# A nanobody against a Schistosomatidae PB1 domain-containing protein

Target, a PB1 domain-containing protein from Schistosomatidae: MLAIKFFIYNPECSIPITYRLQWSLFKNMDWNKLIKKLHEITHKQYSGFTLTWNDGFHNCIITDVKDILRAVEYMQTKQLHHDDCLHIKVNSLPKSLPNENVFTISNSSK

Starting nanobody (VHH): QVQLVESGGGLVQPGGSLRLSCAASGFDIFLNRMSWVRQAPGEGFEWVSSISNIGETTDGDSAKGRFTTSRDDAKNTLYLQMSNLQPEDTGVYYCATRVYVPGRGLVESWGQGTQVTVSS

Predicted structure:
Amino acid sequence: MLAIKFFIYNPECSIPITYRLQWSLFKNMDWNKLIKKLHEITHKQYSGFTLTWNDGFHNCIITDVKDILRAVEYMQTKQLHHDDCLHIKVNSLPKSLPNENVFTISNSSK
Amino acid sequence: QVQLVESGGGLVQPGGSLRLSCAASGFDIFLNRMSWVRQAPGEGFEWVSSISNIGETTDGDSAKGRFTTSRDDAKNTLYLQMSNLQPEDTGVYYCATRVYVPGRGLVESWGQGTQVTVSS
């Protein structure tokens, strides 16, 4: 396993940002440091992220760094990608905007 | 260069204890499932135990209740604590894993082994 590739999807762009993380850097990374790095890459434009990986059959949710390590171990038995990297899909969650606040207020006044 | 080196074997009386170590170099073990395998004289290989990259252990029948596998990823080292050793536990103990090698994929890597001899 050469590295971890994060494919970061922006709602307004069909081409994801690719972030390649060396596993030597990941070794000492906790979940908060990872999420902080994703915020830096996306210029703090998003409220958060959902992370998934595909085991060849299903999209599997990632909720902590242990889930990433389990995915790496699984991939070492399957070799699912030609680039020999773990692929993680990152969906960027938009921030609450005034329009979303107005929509929320409208739903509350029903 | 990928290398696994076992140590801590020796001669022990029945009921005794030994702690085996496996030092890894040329790769970081923290991503890898690590395994202990043994071979008694004139016999095939027997799987002893494995430990996942998150520290979850799976033991073979011969290890249950007597052997404890652990890992120290900061020291890049795998351990096997053996207790209540019996003559049947005599053999060469190997550390094994699969290591990714660019251009070749996953390759089994084994150490040279360490001898454990249990006799009165």

The site was largely a helical surface, where the target's W23, L69 and V72 offered hydrophobic contact among the charged K27, K66, R70 and E73. The binder's F30, L31 and I54 covered the hydrophobic part, while its D28 and R33 formed salt bridges with target K27 and E73. In CDR3, binder Y100 reached target L2 and D84, and binder L106 rested against target Q76.

All structures and binding effects here were computed, not measured in a laboratory. Numbering is sequential along each chain, without an antibody scheme. Each design was made from, and compared with, the best so far, called the working design.

## The helical face and its rim

The first design changed L to M at position 31 in CDR1, and its predicted binding was far weaker. The leucine had sat against target W23 and V72, and the variant could not be placed reliably. A longer, more flexible side chain may have fitted poorly among these particular neighbors.

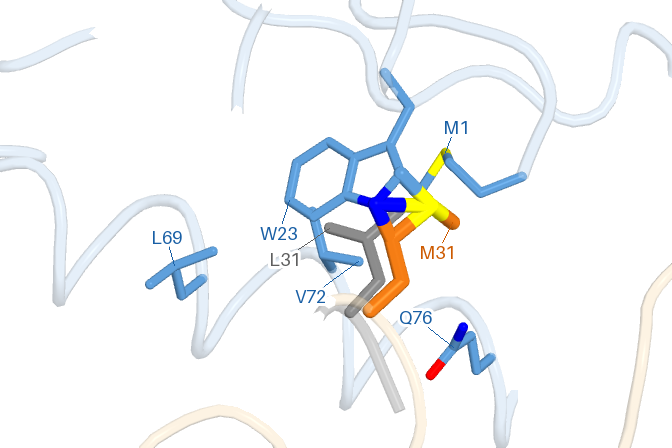
L to M at position 31 near target W23 and V72, with the old side chain gray, the new one orange and target residues blue. In every panel, a dashed line is a polar contact in that particular model; the description keeps to bonds found in a majority of the models.

The next mutation was G to S at position 105 in CDR3. The computed verdict was a roughly equivalent binder, and it was not kept. The glycine had only grazed target Q79 and the serine made no lasting contact, suggesting that this position contributed little.

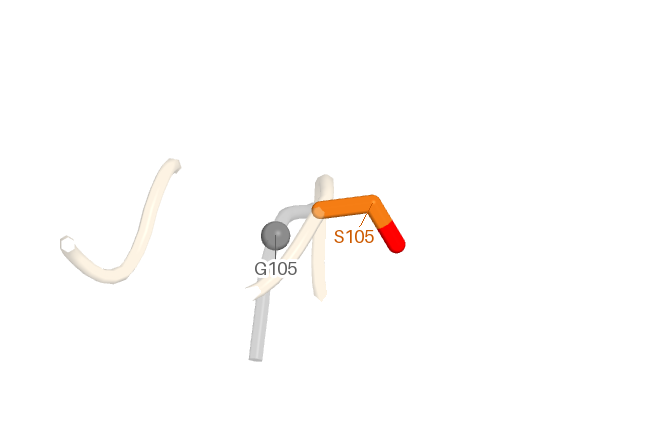
G to S at position 105, with the old binder laid onto the new pose and no target residue close enough to draw.

With N to L at position 53, Y to F at position 100 and V to T at position 107, predicted binding went down. No dependable pose emerged. Leucine could not repeat the side-chain hydrogen bond from binder N53 to the backbone of target L69, and phenylalanine lacked the hydroxyl for bonding to target D84. Position 107 had been without a steady contact. The polar losses were plausible causes, but were not tested separately.

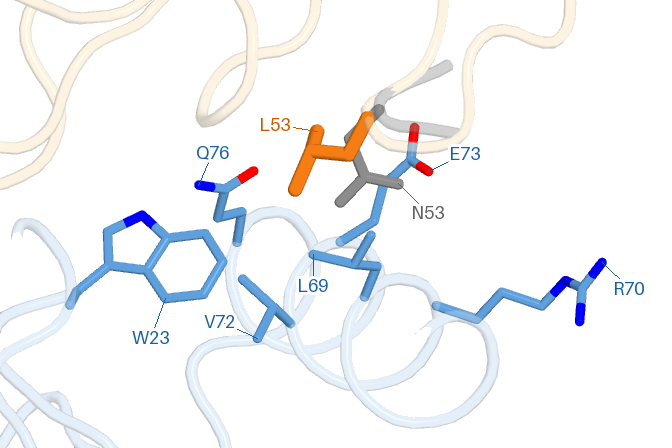
N to L at position 53, near target L69, R70 and E73.

S to D at position 52 in CDR2 greatly weakened modelled binding. The serine had lain just within reach of target E73, and the variant's placement was uncertain. A carboxylate beside that glutamate was probably repelled.

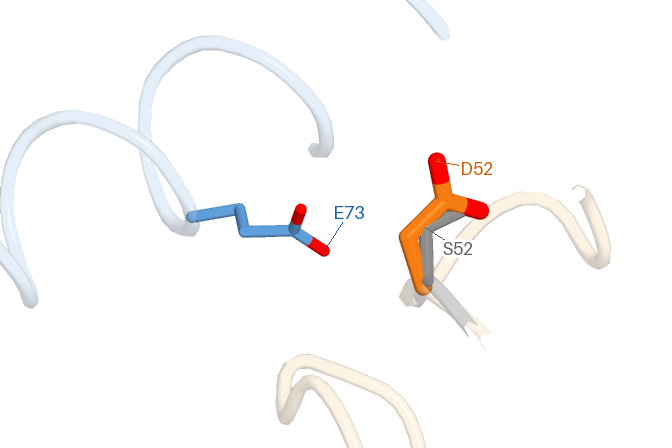
S to D at position 52 near target E73, with the variant laid onto the earlier design's pose.

## CDR3 and CDR1 around target Q76

For Y to R at position 100, predicted binding was stronger, and this became the working design. The tyrosine's contacts with target L2 and D84 gave way to arginine lying against target L80, while the backbone of binder L31 gained a hydrogen bond to target Q76. No salt bridge appeared, so the benefit may have come from a small shift in how the binder sat.

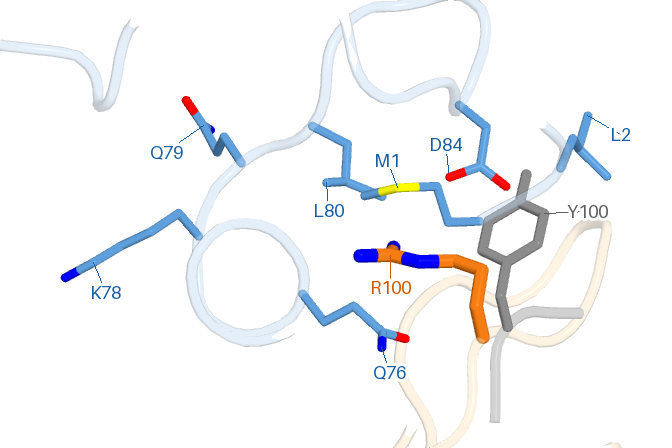
Y to R at position 100, among target L2, Q79, L80 and D84.

L to M at position 31 was then tried alongside R100, and was assessed computationally as an impaired binder. Leucine had touched target W23 and V72 and bonded to Q76 through its backbone. With methionine the pose was again unresolved, so R100 was not enough to accommodate it.

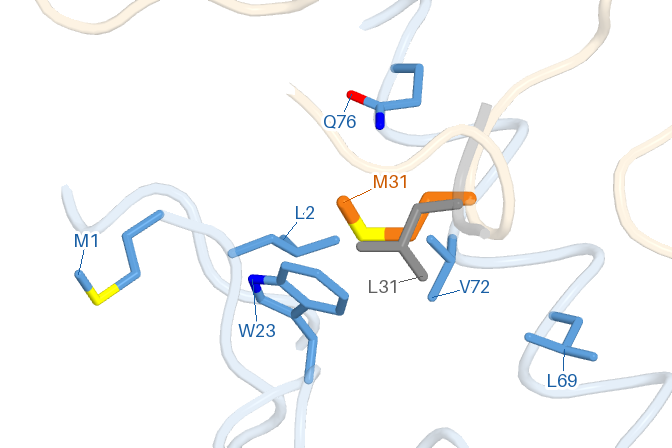
L to M at position 31, near target W23, V72 and Q76.

When N to Y at position 32 was applied, predicted binding stayed about flat. The ring lay against target Q76, which the asparagine had merely brushed. The added contact brought no clear benefit, and the mutation was not kept.

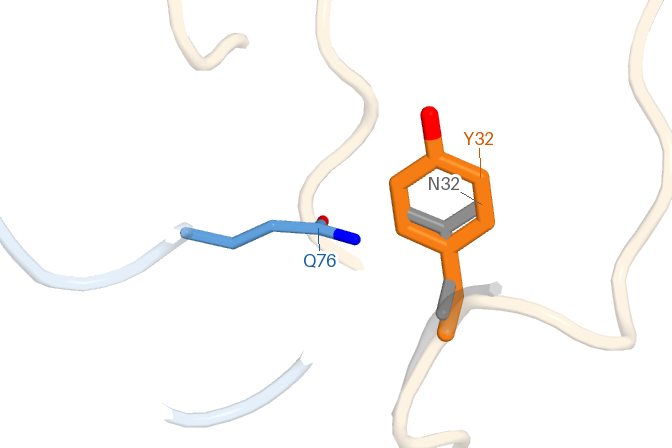
N to Y at position 32, beside target Q76.

## The hydrophobic patch and its neighbors

F to L at position 30, I to L at position 54 and L to I at position 106 together sharply weakened predicted binding. Binder F30 had covered target F26, K27 and L69, binder I54 had met target K66, L69 and R70, and binder L106 had skimmed target Q76 and T77. The variant had no trustworthy pose. All three positions stayed hydrophobic, which suggested that shape mattered, though no single mutation could be blamed.

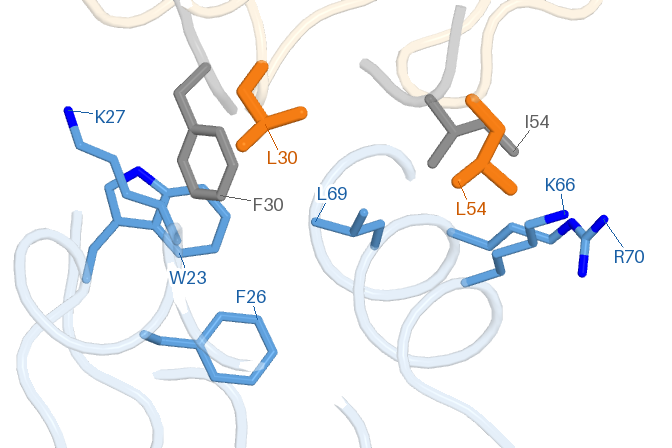
I to L at position 54 and F to L at position 30, near target F26, K27, K66, L69 and R70.

The design combining F to L at position 30, L to M at position 31 and I to V at position 54 was predicted to bind more strongly, and became the working design. Binder L30 exchanged target F26 for W23, M31 kept target W23 and V72 and added M1, and V54 retained the isoleucine's partners. Binder D28 gained a hydrogen bond to target W23, and the backbone of binder R33 gained one to target E73. Binder R100 left target L80, lying instead against Q79 and bonding to the Q76 backbone.

Methionine had been unfavorable on its own, so the smaller residues at 30 and 54 may have let the loops settle in a way that made room for it. The gain belonged to the combination.

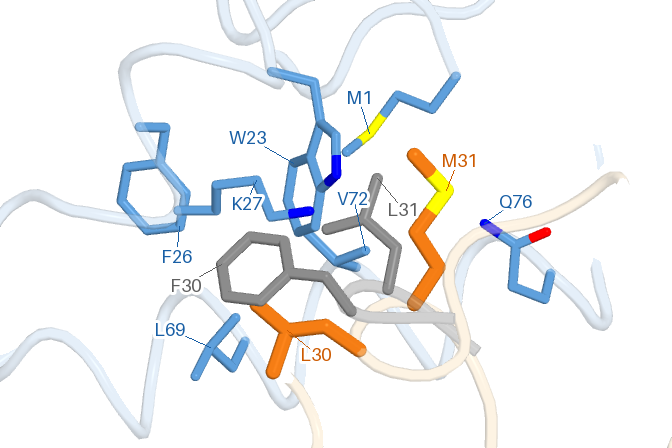
L to M at position 31 and F to L at position 30, near target M1, W23, F26, K27, L69 and V72.

Next came V to I at position 54 with R to Y at position 100. The computed verdict was a severely impaired binder. Without a credible pose, nothing could be seen to replace the valine's fit against target K66, L69 and R70, or the arginine's contacts with Q76 and Q79. Both mutations restored starting residues, so L30 and M31 apparently depended on V54, R100 or both.

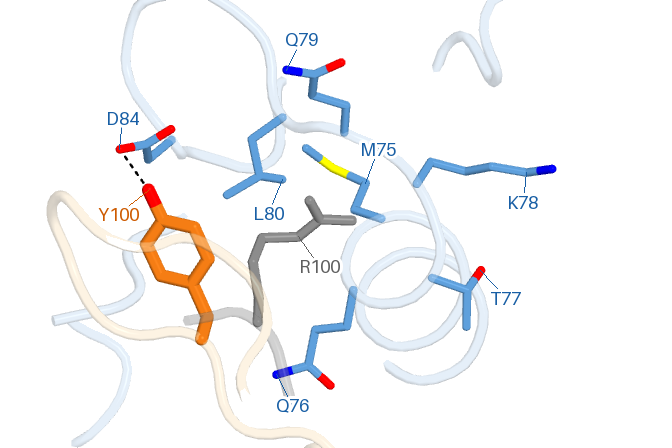
R to Y at position 100, near target Q76, Q79 and D84.

With M to H at position 31 and L to G at position 106, predicted binding fell steeply. No convincing complex formed in the model. A polar, rigid histidine may have suited target M1, W23 and V72 less well than methionine, and glycine may have loosened CDR3 where leucine had lightly touched target Q76 and T77.

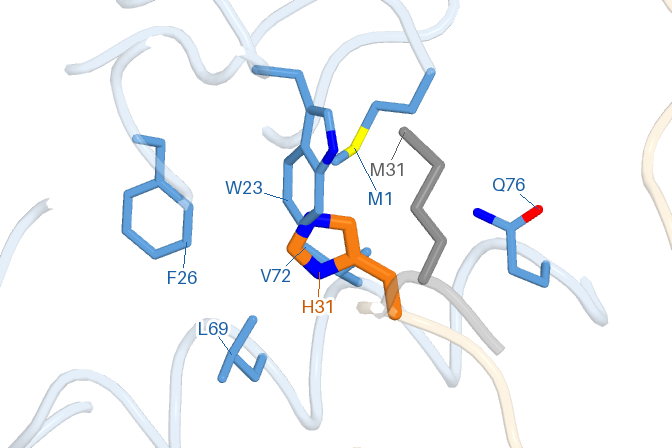
M to H at position 31 near target M1, W23 and V72, with the variant laid onto the earlier design's pose.

## The polar contacts flanking the patch

D to E at position 28, N to D at position 32 and R to P at position 100 greatly reduced modelled binding. The pose was too uncertain to read. Glutamate lengthened the side chain that had engaged target W23 and K27, aspartate put a negative charge near target E73, and proline removed the arginine that had reached target Q76 and Q79. Any of these could have contributed.

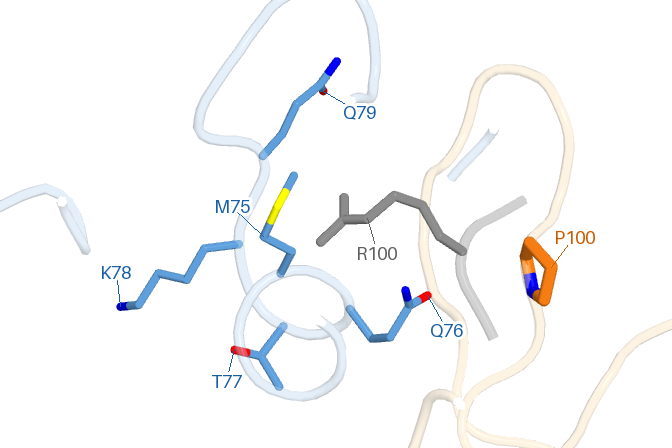
R to P at position 100 near target Q76 and Q79, with the variant laid onto the earlier design's pose.

For D to E at position 28, L to W at position 30 and R to I at position 100, predicted binding was much weaker. Binder E28 kept the salt bridge to target K27 but lost the hydrogen bond to W23. Binder W30 added target F26 to the leucine's partners, and I100 touched target M1 in place of Q76 and Q79. Binder L106 settled against target Q76, while the R33 backbone bond to target E73 disappeared. Extra hydrophobic contact seemingly did not make up for the lost hydrogen bonds.

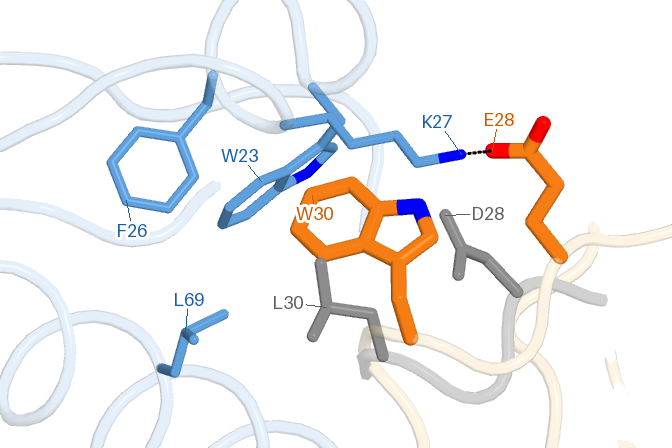
L to W at position 30 and D to E at position 28, near target W23, F26, K27 and L69.

Another design paired N to Y at position 32 with L to S at position 106. The computed verdict was an improved binder, and it became the working design. Both positions had been marginal contacts. Now Y32 lay against target Q76 and hydrogen-bonded to it, while S106 bonded to that residue's backbone. Binder R100 also gained a hydrogen bond to the target K78 backbone and a salt bridge with D84. Since Y32 alone had been neutral in an earlier background, it may have needed the serine or the intervening mutations.

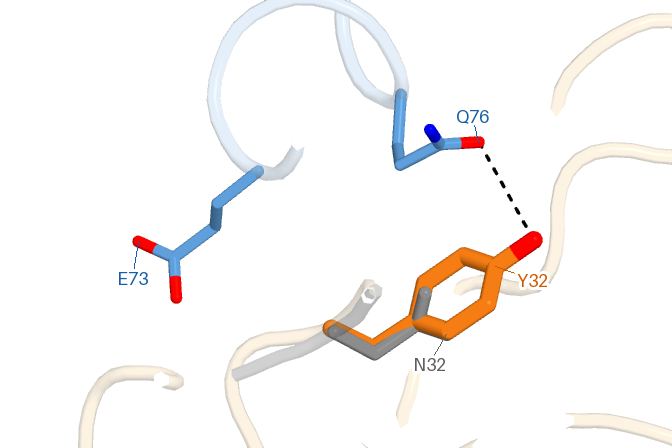
N to Y at position 32, near target E73 and Q76.

With Y to F at position 32, S to D at position 52 and S to G at position 106, predicted binding dropped sharply. Binder F32 still touched target Q76 but could not hydrogen-bond to it, and G106 made no steady contact. Binder M31 lost contact with target Q76, and R100 lost its hydrogen bonds to target K78 and Q79. Binder D52 remained at the edge of target E73. Missing hydroxyls and charge repulsion were both plausible causes.

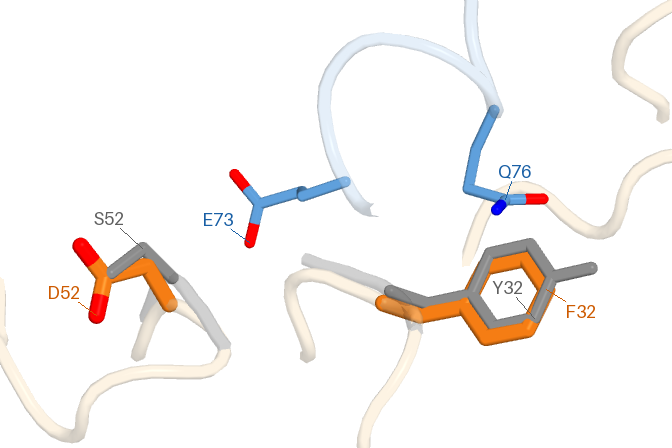
Y to F at position 32 and S to D at position 52, near target E73 and Q76.

L to R at position 30, Y to T at position 32 and N to I at position 53 strongly weakened predicted binding. The variant could not be docked with confidence. Arginine brought charge to the contact with target W23 and L69, threonine was probably too short to replace tyrosine at target Q76, and isoleucine lacked the amide that had bonded to the target L69 backbone. Their individual effects were unknown.

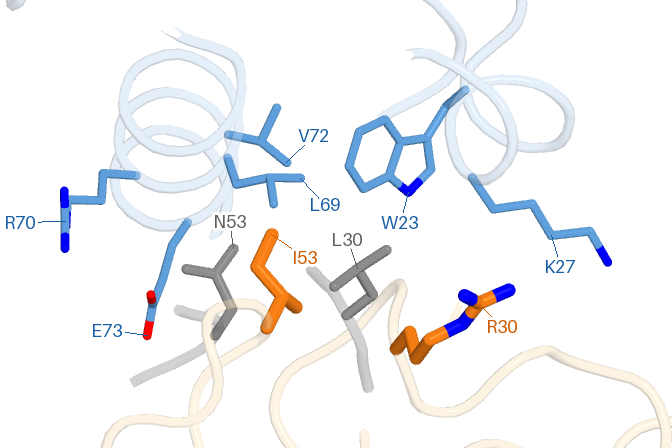
N to I at position 53 and L to R at position 30, near target W23, K27, L69 and E73.

## What the target favors

The best design overall carried L30, M31, Y32, V54, R100 and S106. It was predicted to bind far better than the start, with a confidently modelled interface.

Its sequence was: QVQLVESGGGLVQPGGSLRLSCAASGFDILMYRMSWVRQAPGEGFEWVSSISNVGETTDGDSAKGRFTTSRDDAKNTLYLQMSNLQPEDTGVYYCATRVRVPGRGSVESWGQGTQVTVSS

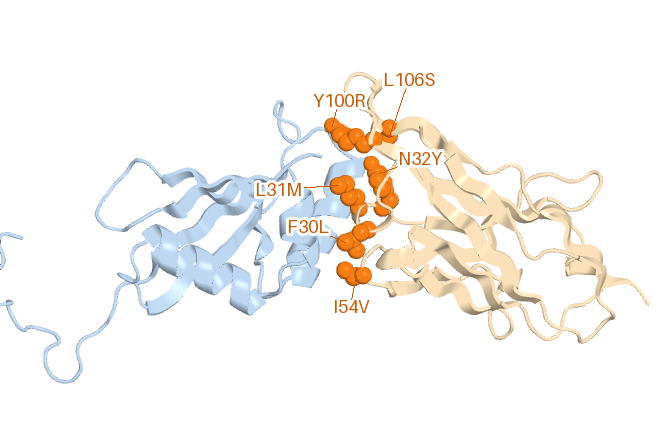
The whole final complex, with the target pale blue, the binder pale orange and side chains that differ from the start as orange spheres.

The predictions favored a matched set of moderately sized hydrophobic residues, binder L30, M31 and V54, over target W23, L69 and V72. Around target Q76 they favored hydroxyl-bearing side chains, a long tyrosine at binder position 32 and a short serine at 106. They also favored arginine at 100, which ultimately reached target K78, Q79 and D84.

The best design retained binder D28 against target W23 and K27, and binder N53 against target L69 and E73. Its R33 and E56 formed salt bridges with target E73 and R70 respectively, though neither was varied.

The clearest things to avoid, by these predictions, were aspartate at binder position 52, beside target E73, and M31 without its accompanying mutations. Hydrophobic replacements for binder N53, tryptophan or arginine at 30, histidine at 31 and glycine at 106 were also disfavored, but were tested only in combination with other changes.